Student: What surface of the target does this binder cover? The target is a DUF4388 domain-containing protein from Thermus, possibly just one domain of it, and the binder is a nanobody.

The target sequence: MALFGSLDALPLEELLQLLAHKEGALEIWNLKDIPATTIYLKPGYIRSVDQGGRPLEALSAKATLQALLRARRGSFEFLPGAKPKHKVRLN

The starting nanobody: QVQLVESGGGLVQVGGSLRLSCVVSGSIFGLAGVGWYRQAPGKRREMVADINMLGDANYAGSVKGRFTISRDNAKKTSYLQMNNVKPEDTGVYYCRLGSTNKYWGQGTQVTVSS

Tutor: It covers a largely nonpolar patch where helices meet a strand and nearby loops. From the binder's first antigen-binding loop, CDR1, Ile28 rests on the target's Ala20 and His21, and Leu31 nestles among Ala20, Gly44, Tyr45 and Ile46. From CDR2, Leu54 lies against a target helix at Leu65, Gln66 and Leu69. Numbering is sequential along each chain, not by an antibody scheme. All the structures and binding changes we discuss are computed, not measured.

Student: Is it true that changing the binder's leucine 54 to phenylalanine would leave predicted binding unaffected?

Tutor: No, binding is predicted to drop. Leucine fits against the target's Leu65, Gln66 and Leu69, whereas the variant cannot be placed reliably. The rigid ring may suit that helix less well. Leucine stays.

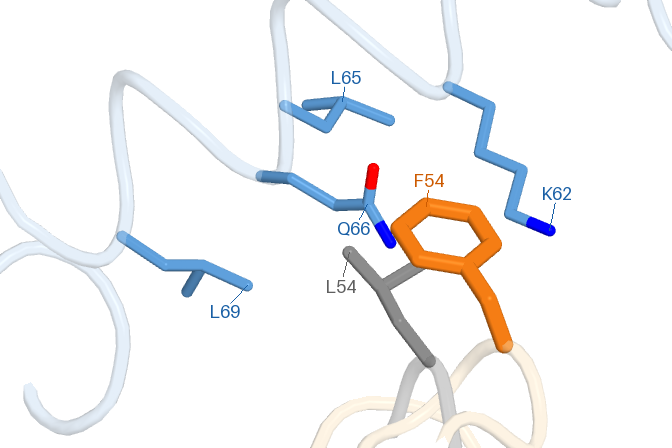
Leucine 54 to phenylalanine, with the old side chain gray, the new one orange, and the target's Lys62, Leu65, Gln66 and Leu69 blue. These views use one predicted model apiece and draw its polar contacts as dashes; the discussion ignores those that don't recur across predictions.

Student: Does serine 27 to methionine tend to improve or spoil modelled binding?

Tutor: It tends to improve it in the model. This CDR1 serine only grazes the target's His21 and Gly44, while methionine settles against His21 and Pro43. A longer, nonpolar side chain probably covers loop surface that serine cannot reach. The change joins the best design so far, on which each round builds.

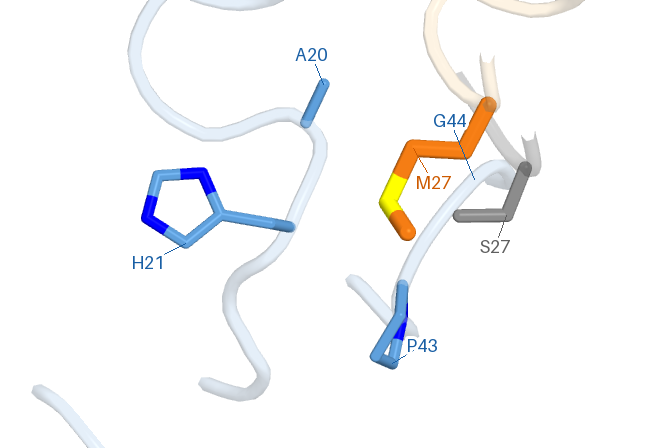
Serine 27 to methionine, beside the target's Ala20, His21, Pro43 and Gly44.

Student: Is methionine 53 to leucine an upgrade over the best design so far?

Tutor: Yes, it's a predicted upgrade, and we keep it. In CDR2, methionine touches the target's Leu16 and Leu69, and leucine retains only Leu69. A hydrogen bond from the binder's Gly33 backbone to the target's Glu13 also disappears. These losses don't explain the gain, though leucine may pay less for being held still than flexible methionine does.

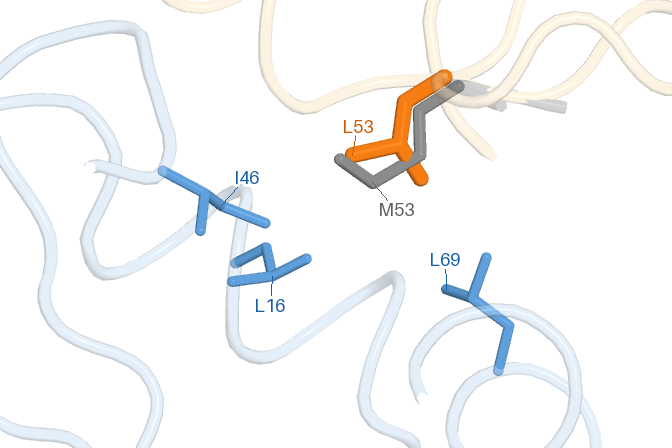
Methionine 53 to leucine, with the target's Leu16, Ile46 and Leu69.

Student: If we then change leucine 53 to isoleucine, do we lose predicted affinity?

Tutor: No, computed affinity is about the same. Leucine's contact with the target's Leu69 gives way to glancing touches on Leu16 and Leu69. The position seems to tolerate either branching pattern, and with nothing gained, Leu53 remains.

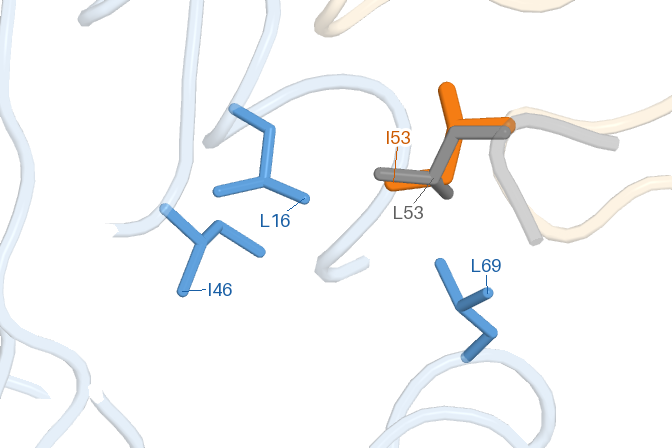
Leucine 53 to isoleucine, with the target's Leu16, Ile46 and Leu69.

Student: So if I change asparagine 52 to threonine, does modelled binding go down?

Tutor: Yes, it's expected to drop. This CDR2 asparagine just brushes the target's Leu69, and threonine makes no lasting contact. The binder's Asp56 gains a salt bridge to the target's Lys62, but its Leu54 comes off the target's Leu69. That suggests the loop shifts unfavorably, and we keep asparagine.

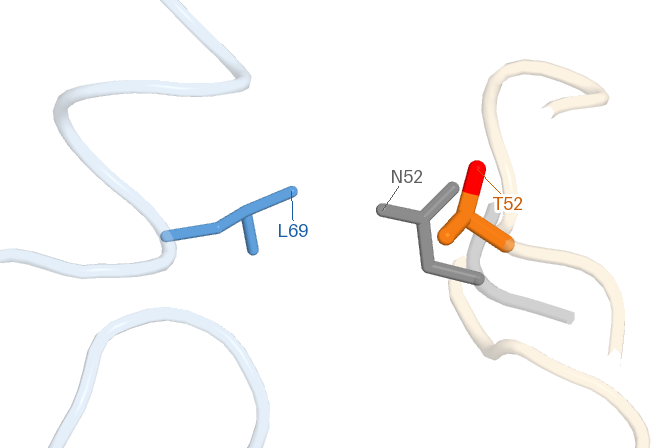
Asparagine 52 to threonine, shown with the target's Leu69.

Student: What consequence does leucine 31 to aspartate have?

Tutor: Predicted binding becomes much weaker, so the change is dropped. Leucine sits among the target's Ala20, Gly44, Tyr45 and Ile46, and with aspartate no dependable arrangement emerges. Burying a charge in such a nonpolar spot would likely be costly.

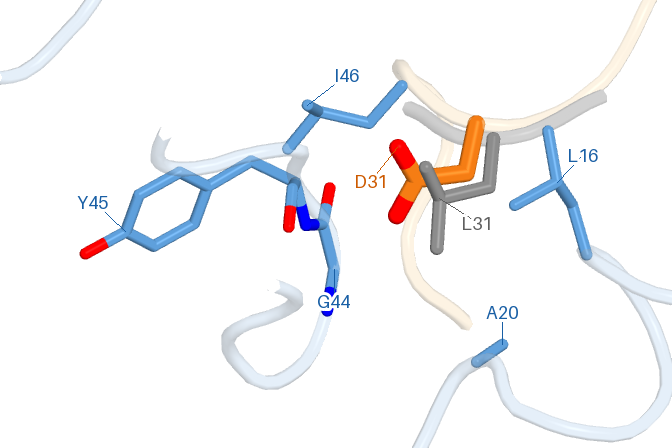
Leucine 31 to aspartate, laid onto the earlier design's pose, with the target's Leu16, Ala20, Gly44, Tyr45 and Ile46.

Student: Is it true that leucine 54 to tryptophan would make no difference?

Tutor: No, computed binding falls sharply. Leucine's fit against the target's Leu65, Gln66 and Leu69 gives way to an uncertain placement of the binder. The double ring is plausibly too bulky for this site, and Leu54 is retained.

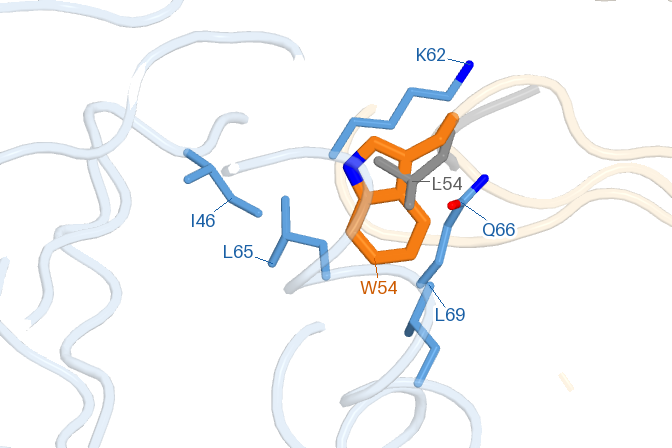
Leucine 54 to tryptophan, laid onto the earlier design's pose, with the target's Ile46, Lys62, Leu65, Gln66 and Leu69.

Student: Does leucine 31 to glutamine tend to help or harm?

Tutor: It harms predicted binding badly. Leucine's seat by the target's Ala20 and Gly44 to Ile46 has no trustworthy counterpart in the variant. Glutamine is neutral and roughly leucine's size, so polarity even without charge appears unwelcome. Leucine stays.

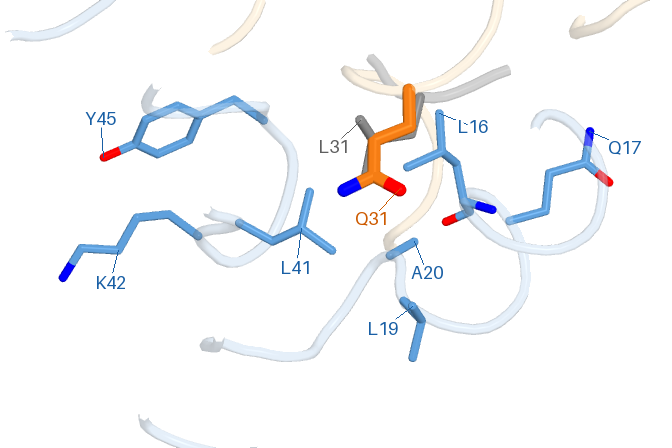
Leucine 31 to glutamine, with the target's Leu16, Gln17, Leu19, Ala20, Leu41, Lys42 and Tyr45.

Student: With Met27 and Leu53 now in the binder, is leucine 54 to phenylalanine an upgrade?

Tutor: No, it's again a predicted downgrade. The ring keeps the target's Leu65 and Gln66 but trades Leu69 for Lys62, and the binder's Leu53 loses Leu69 too. The binder gains a salt bridge from Asp56 to the target's Lys62 and hydrogen bonds from Ser99 to the target's Glu13. Those polar links apparently don't repay the lost nonpolar contact, so we keep leucine.

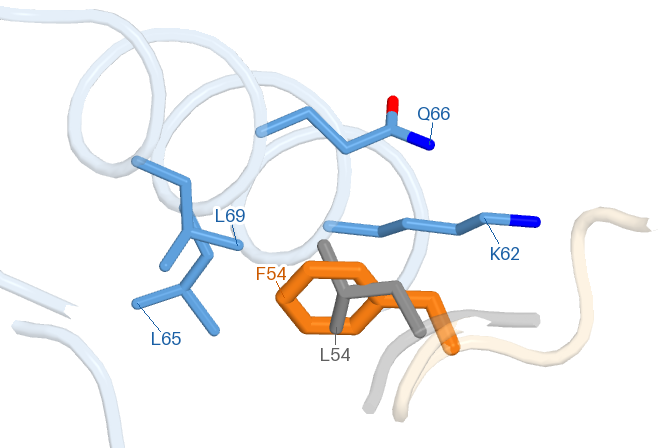
Leucine 54 to phenylalanine, beside the target's Lys62, Leu65, Gln66 and Leu69.

Student: If we change asparagine 52 to phenylalanine, do we lose modelled affinity?

Tutor: Yes, modelled affinity falls steeply. Asparagine hardly meets the target's Leu69, yet with phenylalanine the binder finds no convincing position. A large ring here might distort CDR2, though the contacts can't confirm that. Asn52 stays.

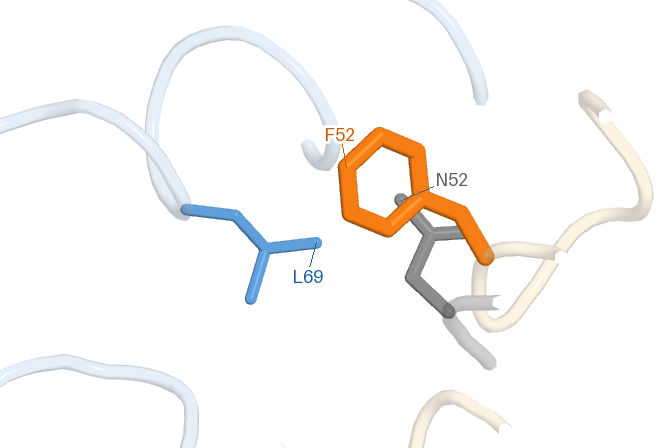
Asparagine 52 to phenylalanine, shown with the target's Leu69.

Student: So if I change leucine 31 to tryptophan, does predicted binding go down?

Tutor: Yes, the prediction drops a long way, and leucine is kept. It fits among the target's Ala20, Gly44, Tyr45 and Ile46, while the tryptophan variant has no reliable fit. Being hydrophobic seems insufficient here, and size probably matters too.

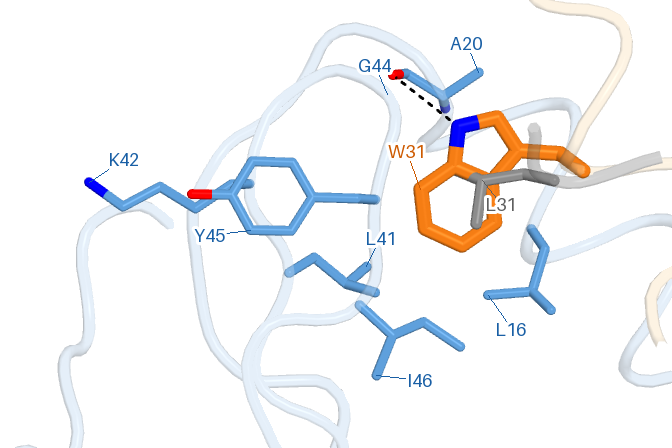
Leucine 31 to tryptophan, with target residues including Leu16, Ala20, Gly44, Tyr45 and Ile46.

Student: What does leucine 54 to tyrosine do?

Tutor: Binding is predicted to become far weaker. Leucine's contacts with the target's Leu65, Gln66 and Leu69 give way to a complex too uncertain to interpret. Phenylalanine, tryptophan and tyrosine all fare worse, which suggests this helix prefers a compact aliphatic partner. Leu54 remains.

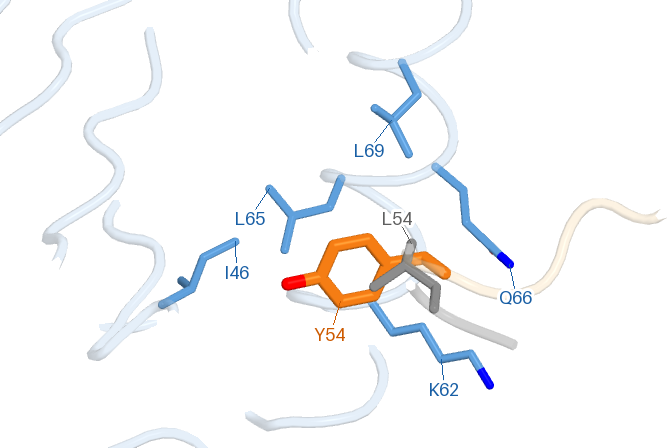
Leucine 54 to tyrosine, with the target's Ile46, Lys62, Leu65, Gln66 and Leu69.

Student: Is it true that alanine 32 to glycine would leave computed binding unaffected?

Tutor: No, it's expected to drop. This CDR1 alanine leans on the target's Gln17, which glycine scarcely reaches. Removing the methyl group takes away contact surface and may also loosen the loop, so the change is set aside.

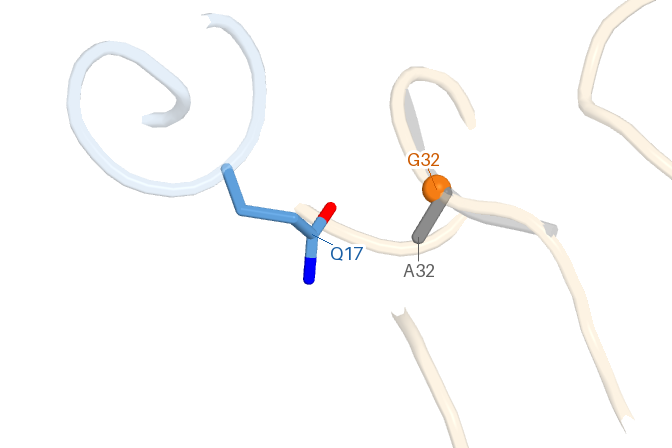
Alanine 32 to glycine, beside the target's Gln17.

Student: Does isoleucine 28 to tyrosine tend to improve or spoil things?

Tutor: It tends to spoil predicted binding. In the best design so far, isoleucine touches the target's Gln17 and Ala20, and tyrosine holds only Ala20. The hydrogen bond from the binder's Gly33 backbone to the target's Glu13 returns, but seemingly cannot offset a poorer fit. We keep isoleucine.

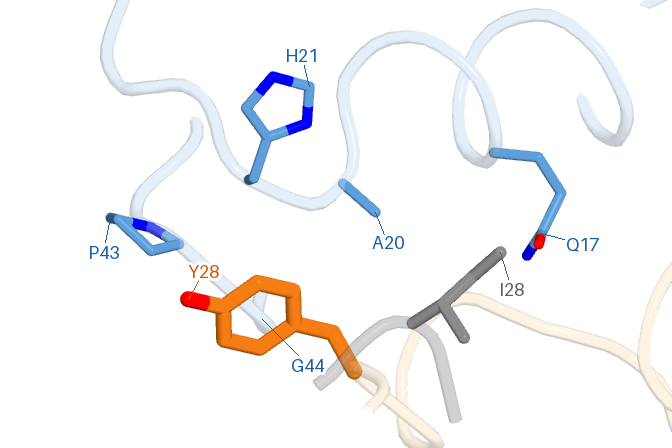
Isoleucine 28 to tyrosine, with the target's Gln17, Ala20, His21, Pro43 and Gly44.

Student: Is alanine 32 to leucine an upgrade over the best design so far?

Tutor: Yes, it's a computed upgrade, and it carries forward. Leucine rests on the target's Gln17, as alanine does. In addition, the binder's Ile28 regains the target's His21, and Thr100 in CDR3 forms a hydrogen bond to the target's Gln17. The larger side chain may fill spare room and help the neighboring loops settle.

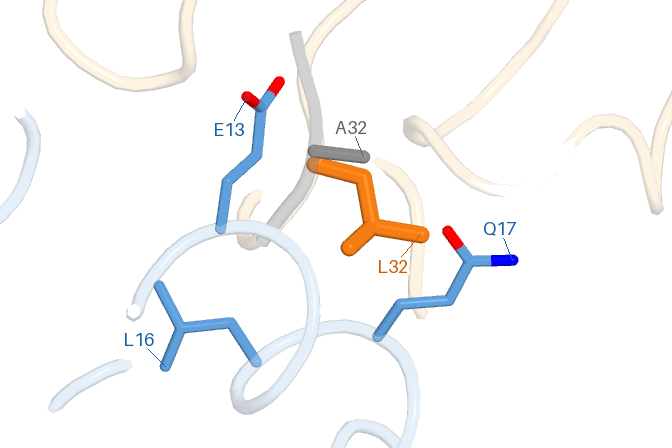
Alanine 32 to leucine, with the target's Glu13, Leu16 and Gln17.

Student: If we change leucine 31 to isoleucine, do we lose predicted affinity?

Tutor: No, predicted affinity is roughly kept. Isoleucine preserves the contacts with the target's Ala20, Gly44, Tyr45 and Ile46, and adds Leu16. Unlike aspartate, glutamine or tryptophan, it matches leucine in both size and oiliness, which likely explains the tolerance. The extra contact brings no clear benefit, so Leu31 stays.

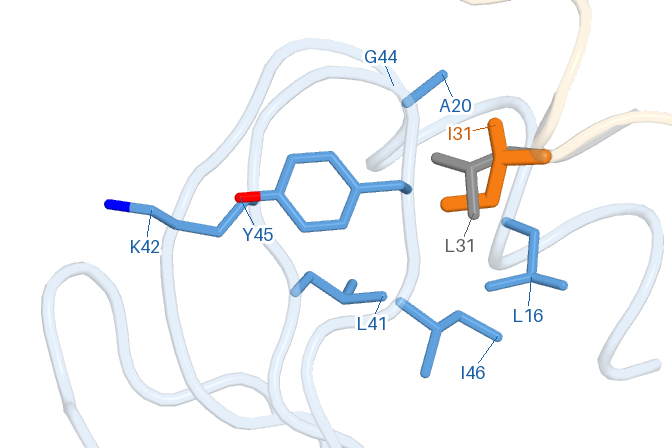
Leucine 31 to isoleucine, with target residues including Leu16, Ala20, Gly44, Tyr45 and Ile46.

Student: So if I change asparagine 52 to serine, does modelled binding go down?

Tutor: Yes, it drops in the model. Asparagine's faint touch on the target's Leu69 goes. The binder's Leu53, which by now reaches the target's Leu16, also loses that contact. With threonine and phenylalanine worse too, asparagine may be shaping CDR2 so that its neighbors sit well. It stays.

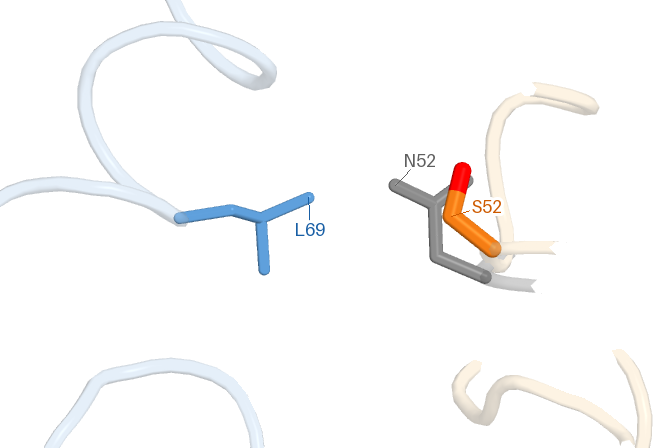
Asparagine 52 to serine, shown with the target's Leu69.

Student: What consequence does glycine 30 to asparagine have?

Tutor: Predicted binding becomes stronger, and the change is kept. At this CDR1 position, both residues only skim the target's Gly44, so the contacts don't account for the gain. One possibility is that asparagine makes the loop less floppy.

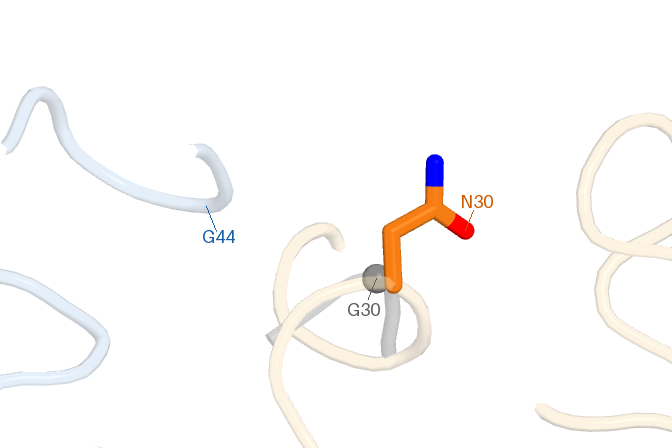
Glycine 30 to asparagine, beside the target's Gly44.

Student: Which design is best overall?

Tutor: The one combining serine 27 to methionine, glycine 30 to asparagine, alanine 32 to leucine and methionine 53 to leucine. It is predicted to bind far better than the starting design, with moderate confidence in the modelled interface.

Its sequence: QVQLVESGGGLVQVGGSLRLSCVVSGMIFNLLGVGWYRQAPGKRREMVADINLLGDANYAGSVKGRFTISRDNAKKTSYLQMNNVKPEDTGVYYCRLGSTNKYWGQGTQVTVSS

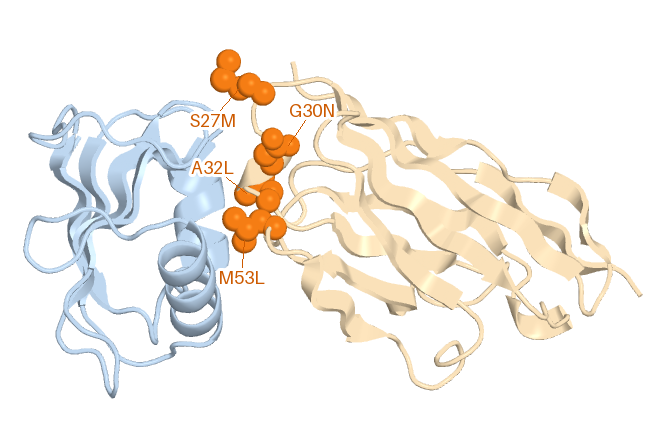
The whole final complex, with the target pale blue, the binder pale orange, and side chains that differ from the start as orange spheres.

Student: What does this target want from a binder?

Tutor: The predictions favor medium-sized aliphatic side chains across the interface. In CDR1, Leu31 sits among the target's Ala20, Gly44, Tyr45 and Ile46, Ile28 covers its Ala20 and His21, and Leu32 covers its Leu16 and Gln17. In CDR2, Leu53 meets the target's Leu16 and Leu69, and Leu54 meets its Leu65, Gln66 and Leu69. Isoleucine serves about equally well at binder positions 31 and 53.

CDR3 supplies a polar edge, where Ser99 lies against the target's Glu13 and, along with Thr100, hydrogen bonds to the target's Gln17, although no round varies either residue. The predictions also favor methionine at binder position 27 and asparagine at 30 and 52, even though those asparagines hardly touch the target.

They argue against aromatic rings at binder positions 28, 31, 52 and 54, charged or polar side chains at 31, glycine at 32, and serine or threonine at 52. They also caution against trading nonpolar contact, especially on the target's Leu69, for a new salt bridge or hydrogen bond.